A methionine, flanked by leucines along one helix, marks the greasy middle of the site on this target, an XRE family transcriptional regulator from an unclassified Mesorhizobium. The binder was an 89-residue miniprotein with four helices. All structures and outcomes here were computed, not measured, with a computational score of the interface standing in for binding experiments.

The target sequence: MQSTDIIDTVNAVLRSTRTRQRELAEFCRVTQGHVSKVLSRKVPPSAGLEADLADWLVKADSTATASGSELEEAMSRLRNAPEEHRMHILHILNNLSALV

The starting binder: SEEIKNDVRFLINEFEERLKKAKNSPNPKLGLFLAKRDLRRFAKAFGLEEKVEKKLEKAEKKAENPDEAIEEMIKIFEEFKKELEKILN

The two are predicted to dock like this:
Amino acid sequence: MQSTDIIDTVNAVLRSTRTRQRELAEFCRVTQGHVSKVLSRKVPPSAGLEADLADWLVKADSTATASGSELEEAMSRLRNAPEEHRMHILHILNNLSALV
Amino acid sequence: SEEIKNDVRFLINEFEERLKKAKNSPNPKLGLFLAKRDLRRFAKAFGLEEKVEKKLEKAEKKAENPDEAIEEMIKIFEEFKKELEKILN
């Protein structure tokens, strides 16, 4: 399979949800004409628009979980864990053939 | 430390559930996008973004459709889970 990108995904979701491009444009705070050009690949999306498209896709997910803040707190604690502990975990993981 | 282990256990359970939901998405392309996002976030917590990205690219090239790609990504997650569980016990 060719790598699926965000434009293909947005187009598929717009089609399946029968959402008008104008509604997506309003969510992203850009003109409908700009969205049309981006979705037809005439113009590449800016980094900001790409982020807004990703956010829109998350909100379109009918199976989203409710525990986002608890998740973010746990991830933050792991990223900020003492370097000694974090390196120990990474060392174990990097030495295992399953991850090479 | 026990706090770190509890956070690792929480992340394993949470992302396992998120990947199951992505697999069951009625829109396979959306499911695939979410599975990739979830795996990248999981990997970021452990500083393994580059290794996971390489595995994601390989999985997508191997798969013939979004559902197969999601299954390959679940296999990647299960590899992480199996190795992480060794240090939790």

At the start, the binder's first helix lay along the target's Leu71, Met75 and Leu78. Its second helix reached target residues from Thr4 to Val13 and from Ala54 to Asp61, while its third and fourth met the two ends of the target chain.

The first candidate carried E14G, in the first helix, and scored about level with the starting design, which stayed the running best. The binder's Glu14 had hydrogen-bonded to the target's Ser67 and rested against Leu71. Glycine lost the bond and only grazed the leucine, suggesting that this polar contact was dispensable here.

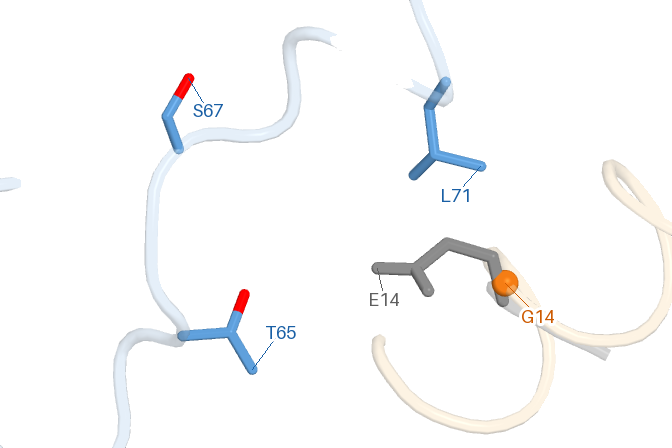
E14G beside the target's Thr65, Ser67 and Leu71, with the old side chain in gray, the new one in orange and target residues in blue. The close-ups each come from a single predicted structure, whose polar contacts are dashed; the text follows the consensus of the predictions, so the two can differ.

P66I, in the fourth helix, was predicted to stabilize the complex and became the running best. Proline had packed against the target's Met1, whereas isoleucine hardly reached it. Elsewhere, the binder's Asn27 gained a hydrogen bond to the backbone of target Ala12. The contacts at the edited position do not explain the gain.

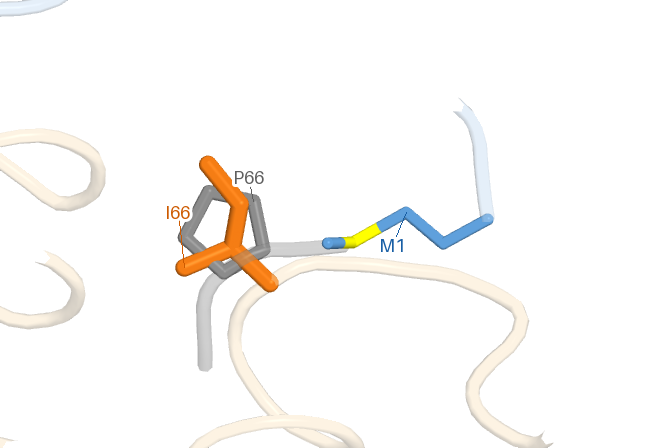
P66I near the target's Met1.

Next came E3S, L11R and E60N, a candidate far inferior by the score and not kept. The model could no longer place the binder with confidence. Binder Glu3 had held no steady contact by then, Glu60 had shared a backbone hydrogen bond with target Met1, and Leu11 had sat against target Met75 and Leu78. Forcing a charged arginine into that oily patch is a plausible cause, though it was not tested alone.

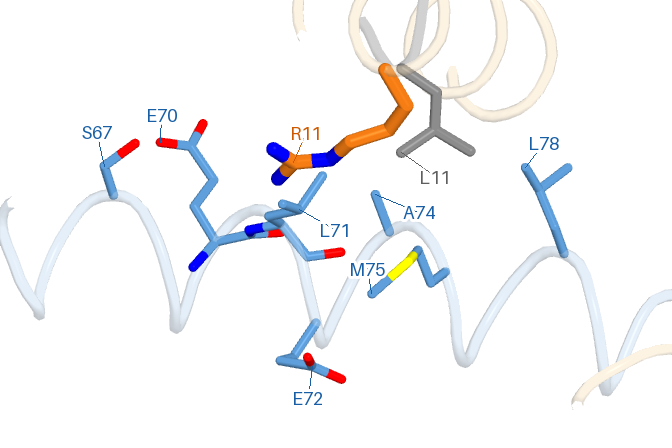
L11R laid onto the earlier design's pose, among the target's Leu71, Ala74, Met75 and Leu78.

With L11I and N27I, the binder was more likely to bind, by the model, and both edits were carried forward. Ile11 kept the leucine's contacts with target Met75 and Leu78 and added Leu71 and Ala74. In the loop after the first helix, Ile27 traded hydrogen bonds to target Ala12 and Ser16 for packing against Val13 and Ser16. Either branched side chain may have helped by covering more nonpolar surface.

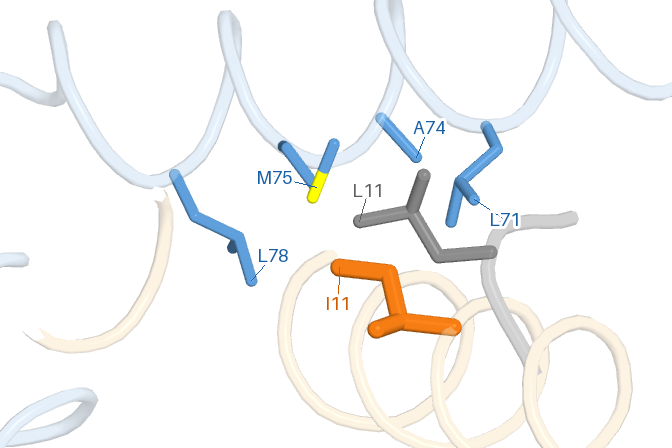
L11I with the target's Leu71, Ala74, Met75 and Leu78.

The pairing of K29G and K61L was predicted to destabilize the complex and was dropped. In the second helix, Lys29 had leaned on the target's Thr4 and Thr9, which glycine scarcely touched. Binder position 61, in the third helix, only brushed target Met1 with either side chain. Lost packing and glycine's poor fit to helices could both have contributed.

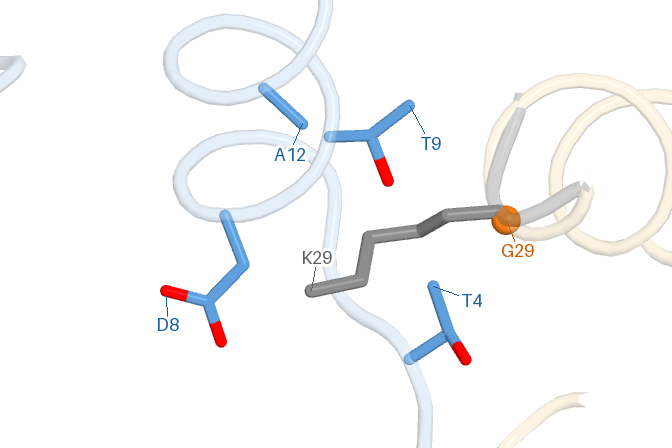
K29G facing the target's Thr4, Asp8, Thr9 and Ala12.

K36A, also in the second helix, proved inferior by the score. Lysine had hydrogen-bonded to the target's Ser3, while alanine simply rested on Thr4. Several other contacts shifted too, but the result suggests that a long polar side chain suited this hydroxyl-rich stretch. Lys36 stayed.

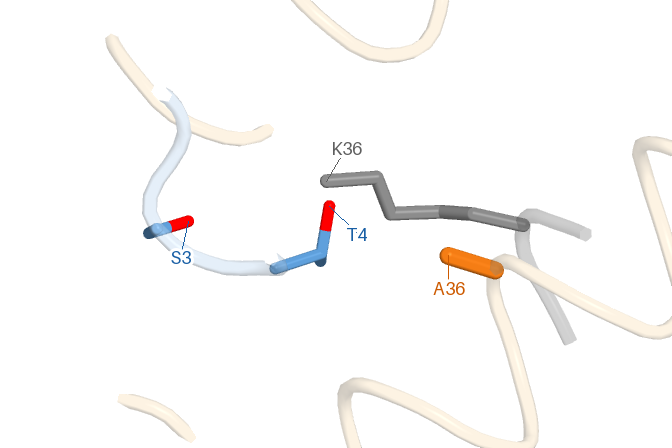
K36A next to the target's Ser3 and Thr4.

A candidate combining E14T and R18L in the first helix was less likely to bind, by the model, and was set aside. Thr14 still met the target's Leu71 but lost the bond to Ser67, and Leu18 made only glancing contact where arginine had packed on Leu71. Since glycine at position 14 had given up that bond without penalty, its loss alone seems an unlikely explanation.

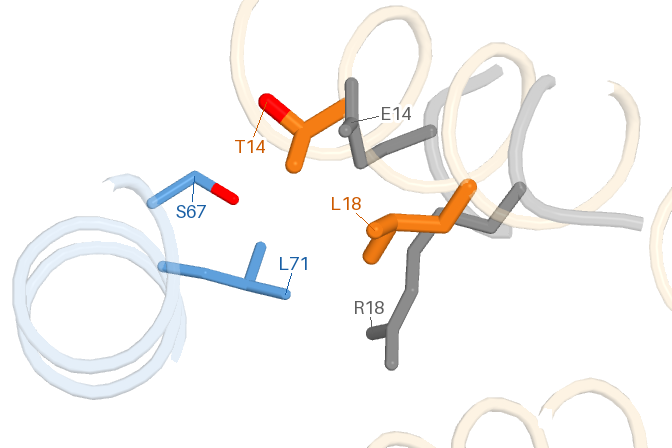
E14T and R18L beside the target's Ser67 and Leu71.

L34F was predicted to destabilize the complex, so the second helix kept its leucine. Phenylalanine retained contact with the target's Val58 and Asp61 and added Leu57, but binder contacts with target Thr63, Thr4 and Met1 disappeared. Perhaps the larger ring nudged the binder away from its other footholds.

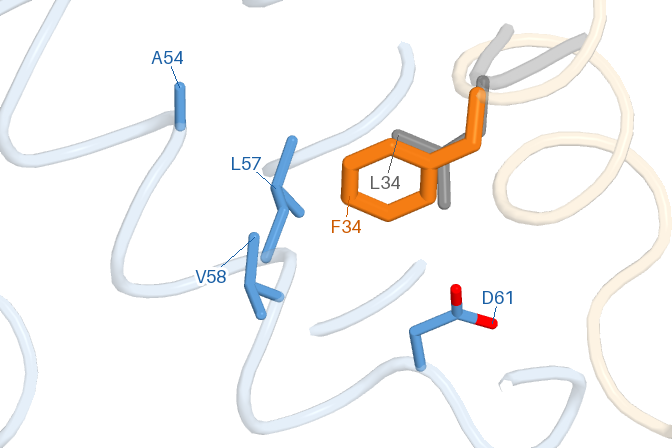
L34F against the target's Ala54, Leu57, Val58 and Asp61.

K29E together with E83K was superior by the score, and this candidate became the running best. Glu29 lay against the target's Thr9 and Ala12, where lysine had met Thr4 and Thr9. In the fourth helix, Lys83 kept contact with target Leu96 but not Leu99. Binder Phe33 and Arg37 also picked up target Ala54 and Val58. Neither new charge formed a salt bridge with the target, so a subtle reseating may have been responsible.

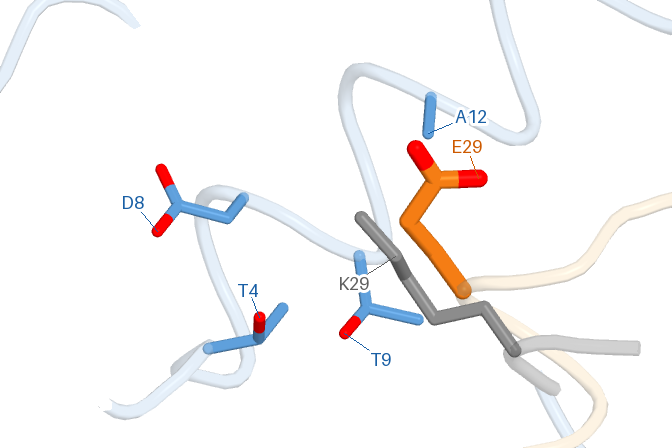
K29E near the target's Thr4, Asp8, Thr9 and Ala12.

E29Q and K36E made the binder less likely to bind, by the model, and neither was retained. Gln29 added the target's Asp8 to its contacts with Thr9 and Ala12, and Glu36 hydrogen-bonded to target Thr4, which lysine by then only skimmed. These added contacts offer no explanation for the decline.

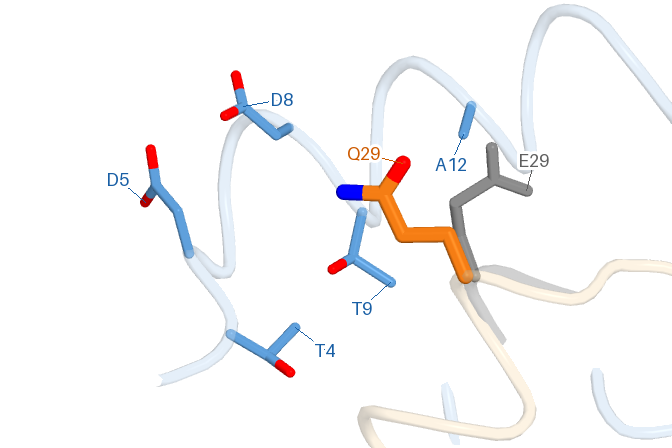
E29Q among the target's Thr4, Asp5, Asp8, Thr9 and Ala12.

I11L and I27N, which restored two starting residues, were predicted to destabilize the complex greatly. Leu11 met the target's Met75 and Leu78, where isoleucine in the running best met Ala74 and Met75. Asn27 regained its hydrogen bond to target Ser16 but gave up Val13. The isoleucines stayed, supported as a pair for a second time, though their separate shares remained unknown.

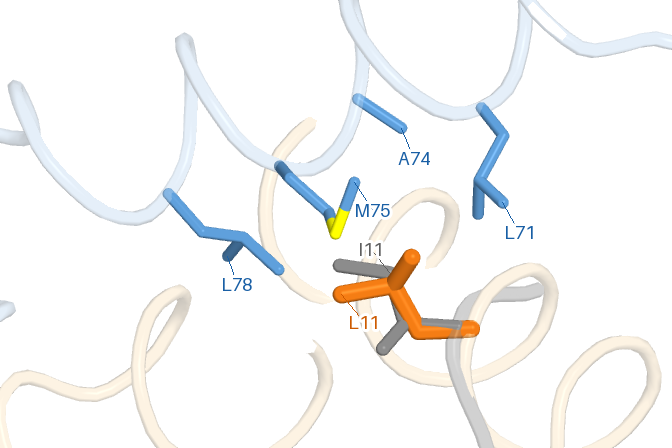
I11L with the target's Leu71, Ala74, Met75 and Leu78.

The candidate with I11L, E14I and I74L came out inferior by the score and was discarded. Leu11 touched the target's Ala74 and Leu78 but left Met75, as did binder Phe15. Ile14 packed against target Glu70 and Leu71 without the Ser67 bond, and binder position 74 had no steady target contact before or after. Poorer coverage of the methionine is one possible reason.

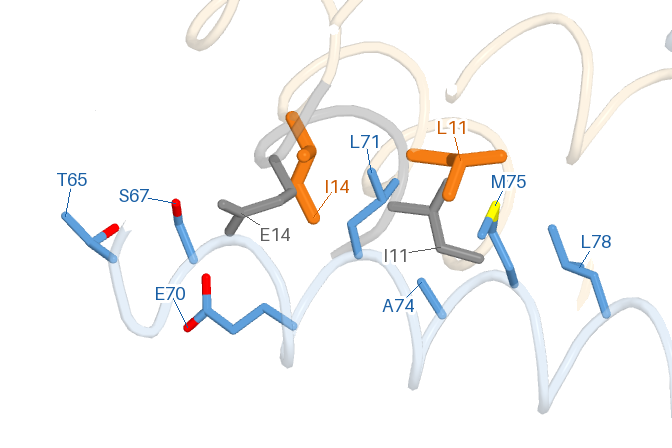
I11L and E14I along the target's Ser67, Glu70, Leu71, Ala74, Met75 and Leu78.

K21E, E60D and L84I left the binder far less likely to bind, by the model, and the running best was unchanged. Glu21 largely withdrew from the target's Thr63. Asp60 lost the backbone bond to target Met1 and only grazed Gln2, while Ile84 left target Leu93 and just brushed Ile92. All three positions loosened, so the loss could not be pinned on one.

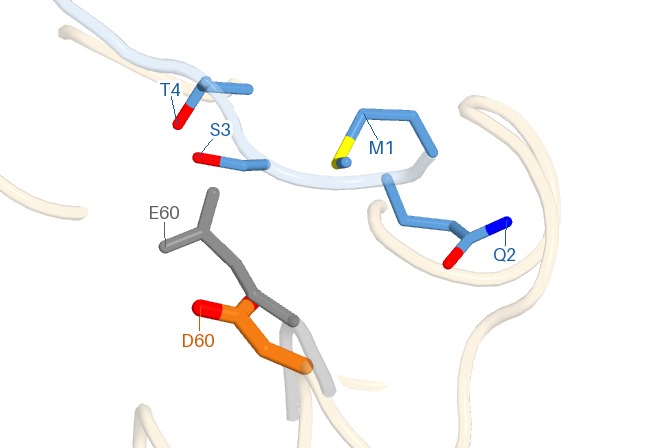
E60D near the target's Met1, Gln2, Ser3 and Thr4.

The combination of K21R, S25N and L84I was predicted to stabilize the complex and became the running best. At the end of the first helix, Arg21 kept lysine's contact with the target's Thr63, hydrogen-bonded to its backbone and reached Thr65. In the following loop, Asn25 bonded to target Asp61, where serine had made no steady contact. Ile84 moved from target Leu93 to Leu96. Because L84I had also appeared in the previous candidate, the new hydrogen bonds are the more tempting explanation, though neither was isolated.

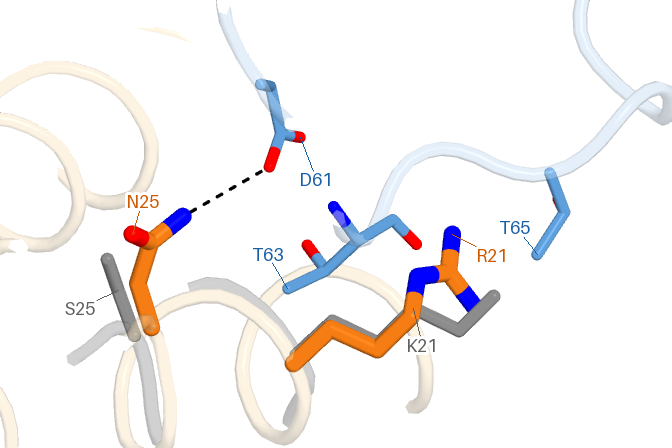
K21R and S25N with the target's Asp61, Thr63 and Thr65.

K51E and K61E, both in the third helix, left the score essentially unchanged and were not adopted. Glu51 lost lysine's contact with the target's Ser97, while Glu61 gained a backbone hydrogen bond to target Met1. These peripheral changes may have been minor or may have cancelled out.

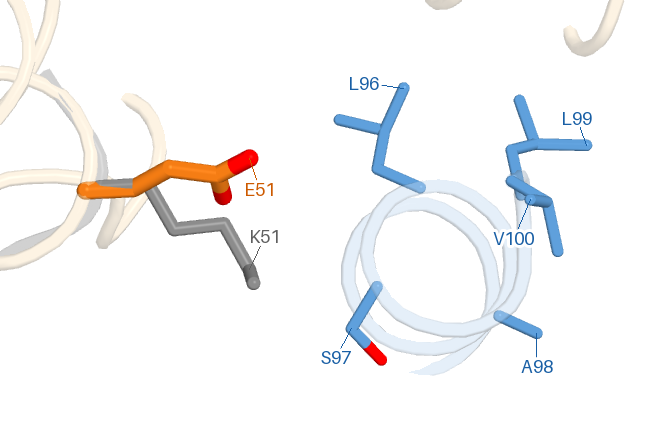
K51E near the target's Leu96, Ser97, Ala98, Leu99 and Val100.

K83E made no appreciable difference to predicted stability, and Lys83 stayed. Lysine now touched the target's Leu96 and Leu99, and glutamate only Leu96. This tolerance of either charge hints that K29E mattered more in their earlier pairing, although the surrounding design had since changed.

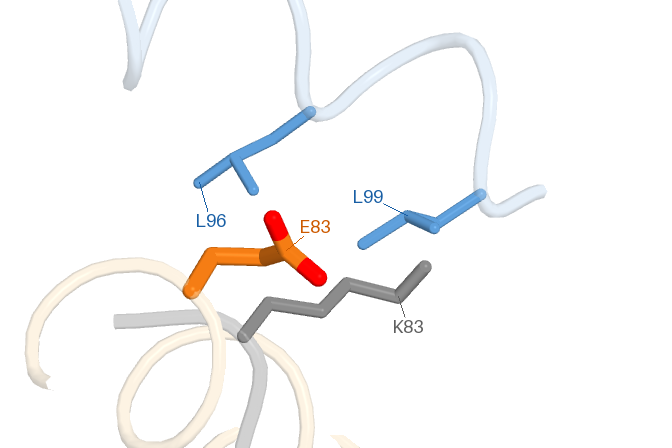
K83E beside the target's Leu96 and Leu99.

The best design overall carried L11I, K21R, S25N, N27I, K29E, P66I, E83K and L84I. It was far superior to the start by the score, with a confidently predicted interface.

Its sequence: SEEIKNDVRFIINEFEERLKRAKNNPIPELGLFLAKRDLRRFAKAFGLEEKVEKKLEKAEKKAENIDEAIEEMIKIFEEFKKKIEKILN

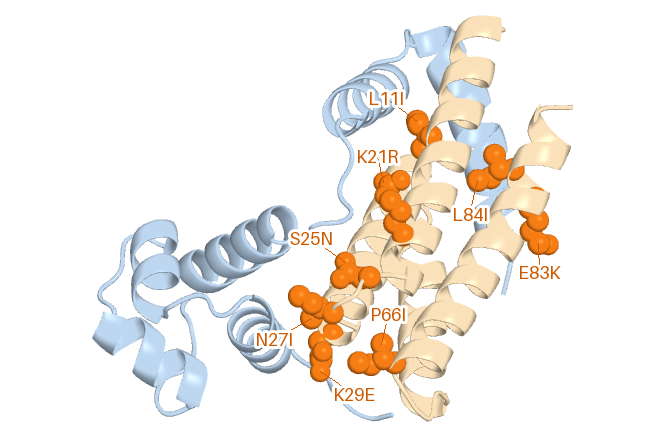
The final complex, with the target in pale blue, the binder in pale orange and the side chains that differ from the start as orange spheres.

For this target, the predictions favor a nonpolar binder face over Leu71, Ala74, Met75 and Leu78, built from binder Phe10, Ile11, Phe15 and Phe46, with binder Asp7 and Arg41 forming flanking salt bridges to target Arg77 and Glu72. Of these binder positions, only 11 was varied. Isoleucine there was favored together with Ile27 against target Val13. Binder Leu30, Phe33 and Leu34 cover a second patch around target Leu57 and Val58, where leucine suited position 34 better than phenylalanine.

At the rim, the predictions favor hydrogen-bond donors at binder positions 21 and 25, facing target Thr63 and Asp61, along with Glu29 and Lys36 on the second helix. Isoleucine beat proline at binder position 66 for unclear reasons, while positions 51, 61 and 83 appeared tolerant of either charge. The predictions argue against alanine at binder position 36 and, less certainly because other edits came along, against arginine at 11, glycine at 29 and glutamate at 21.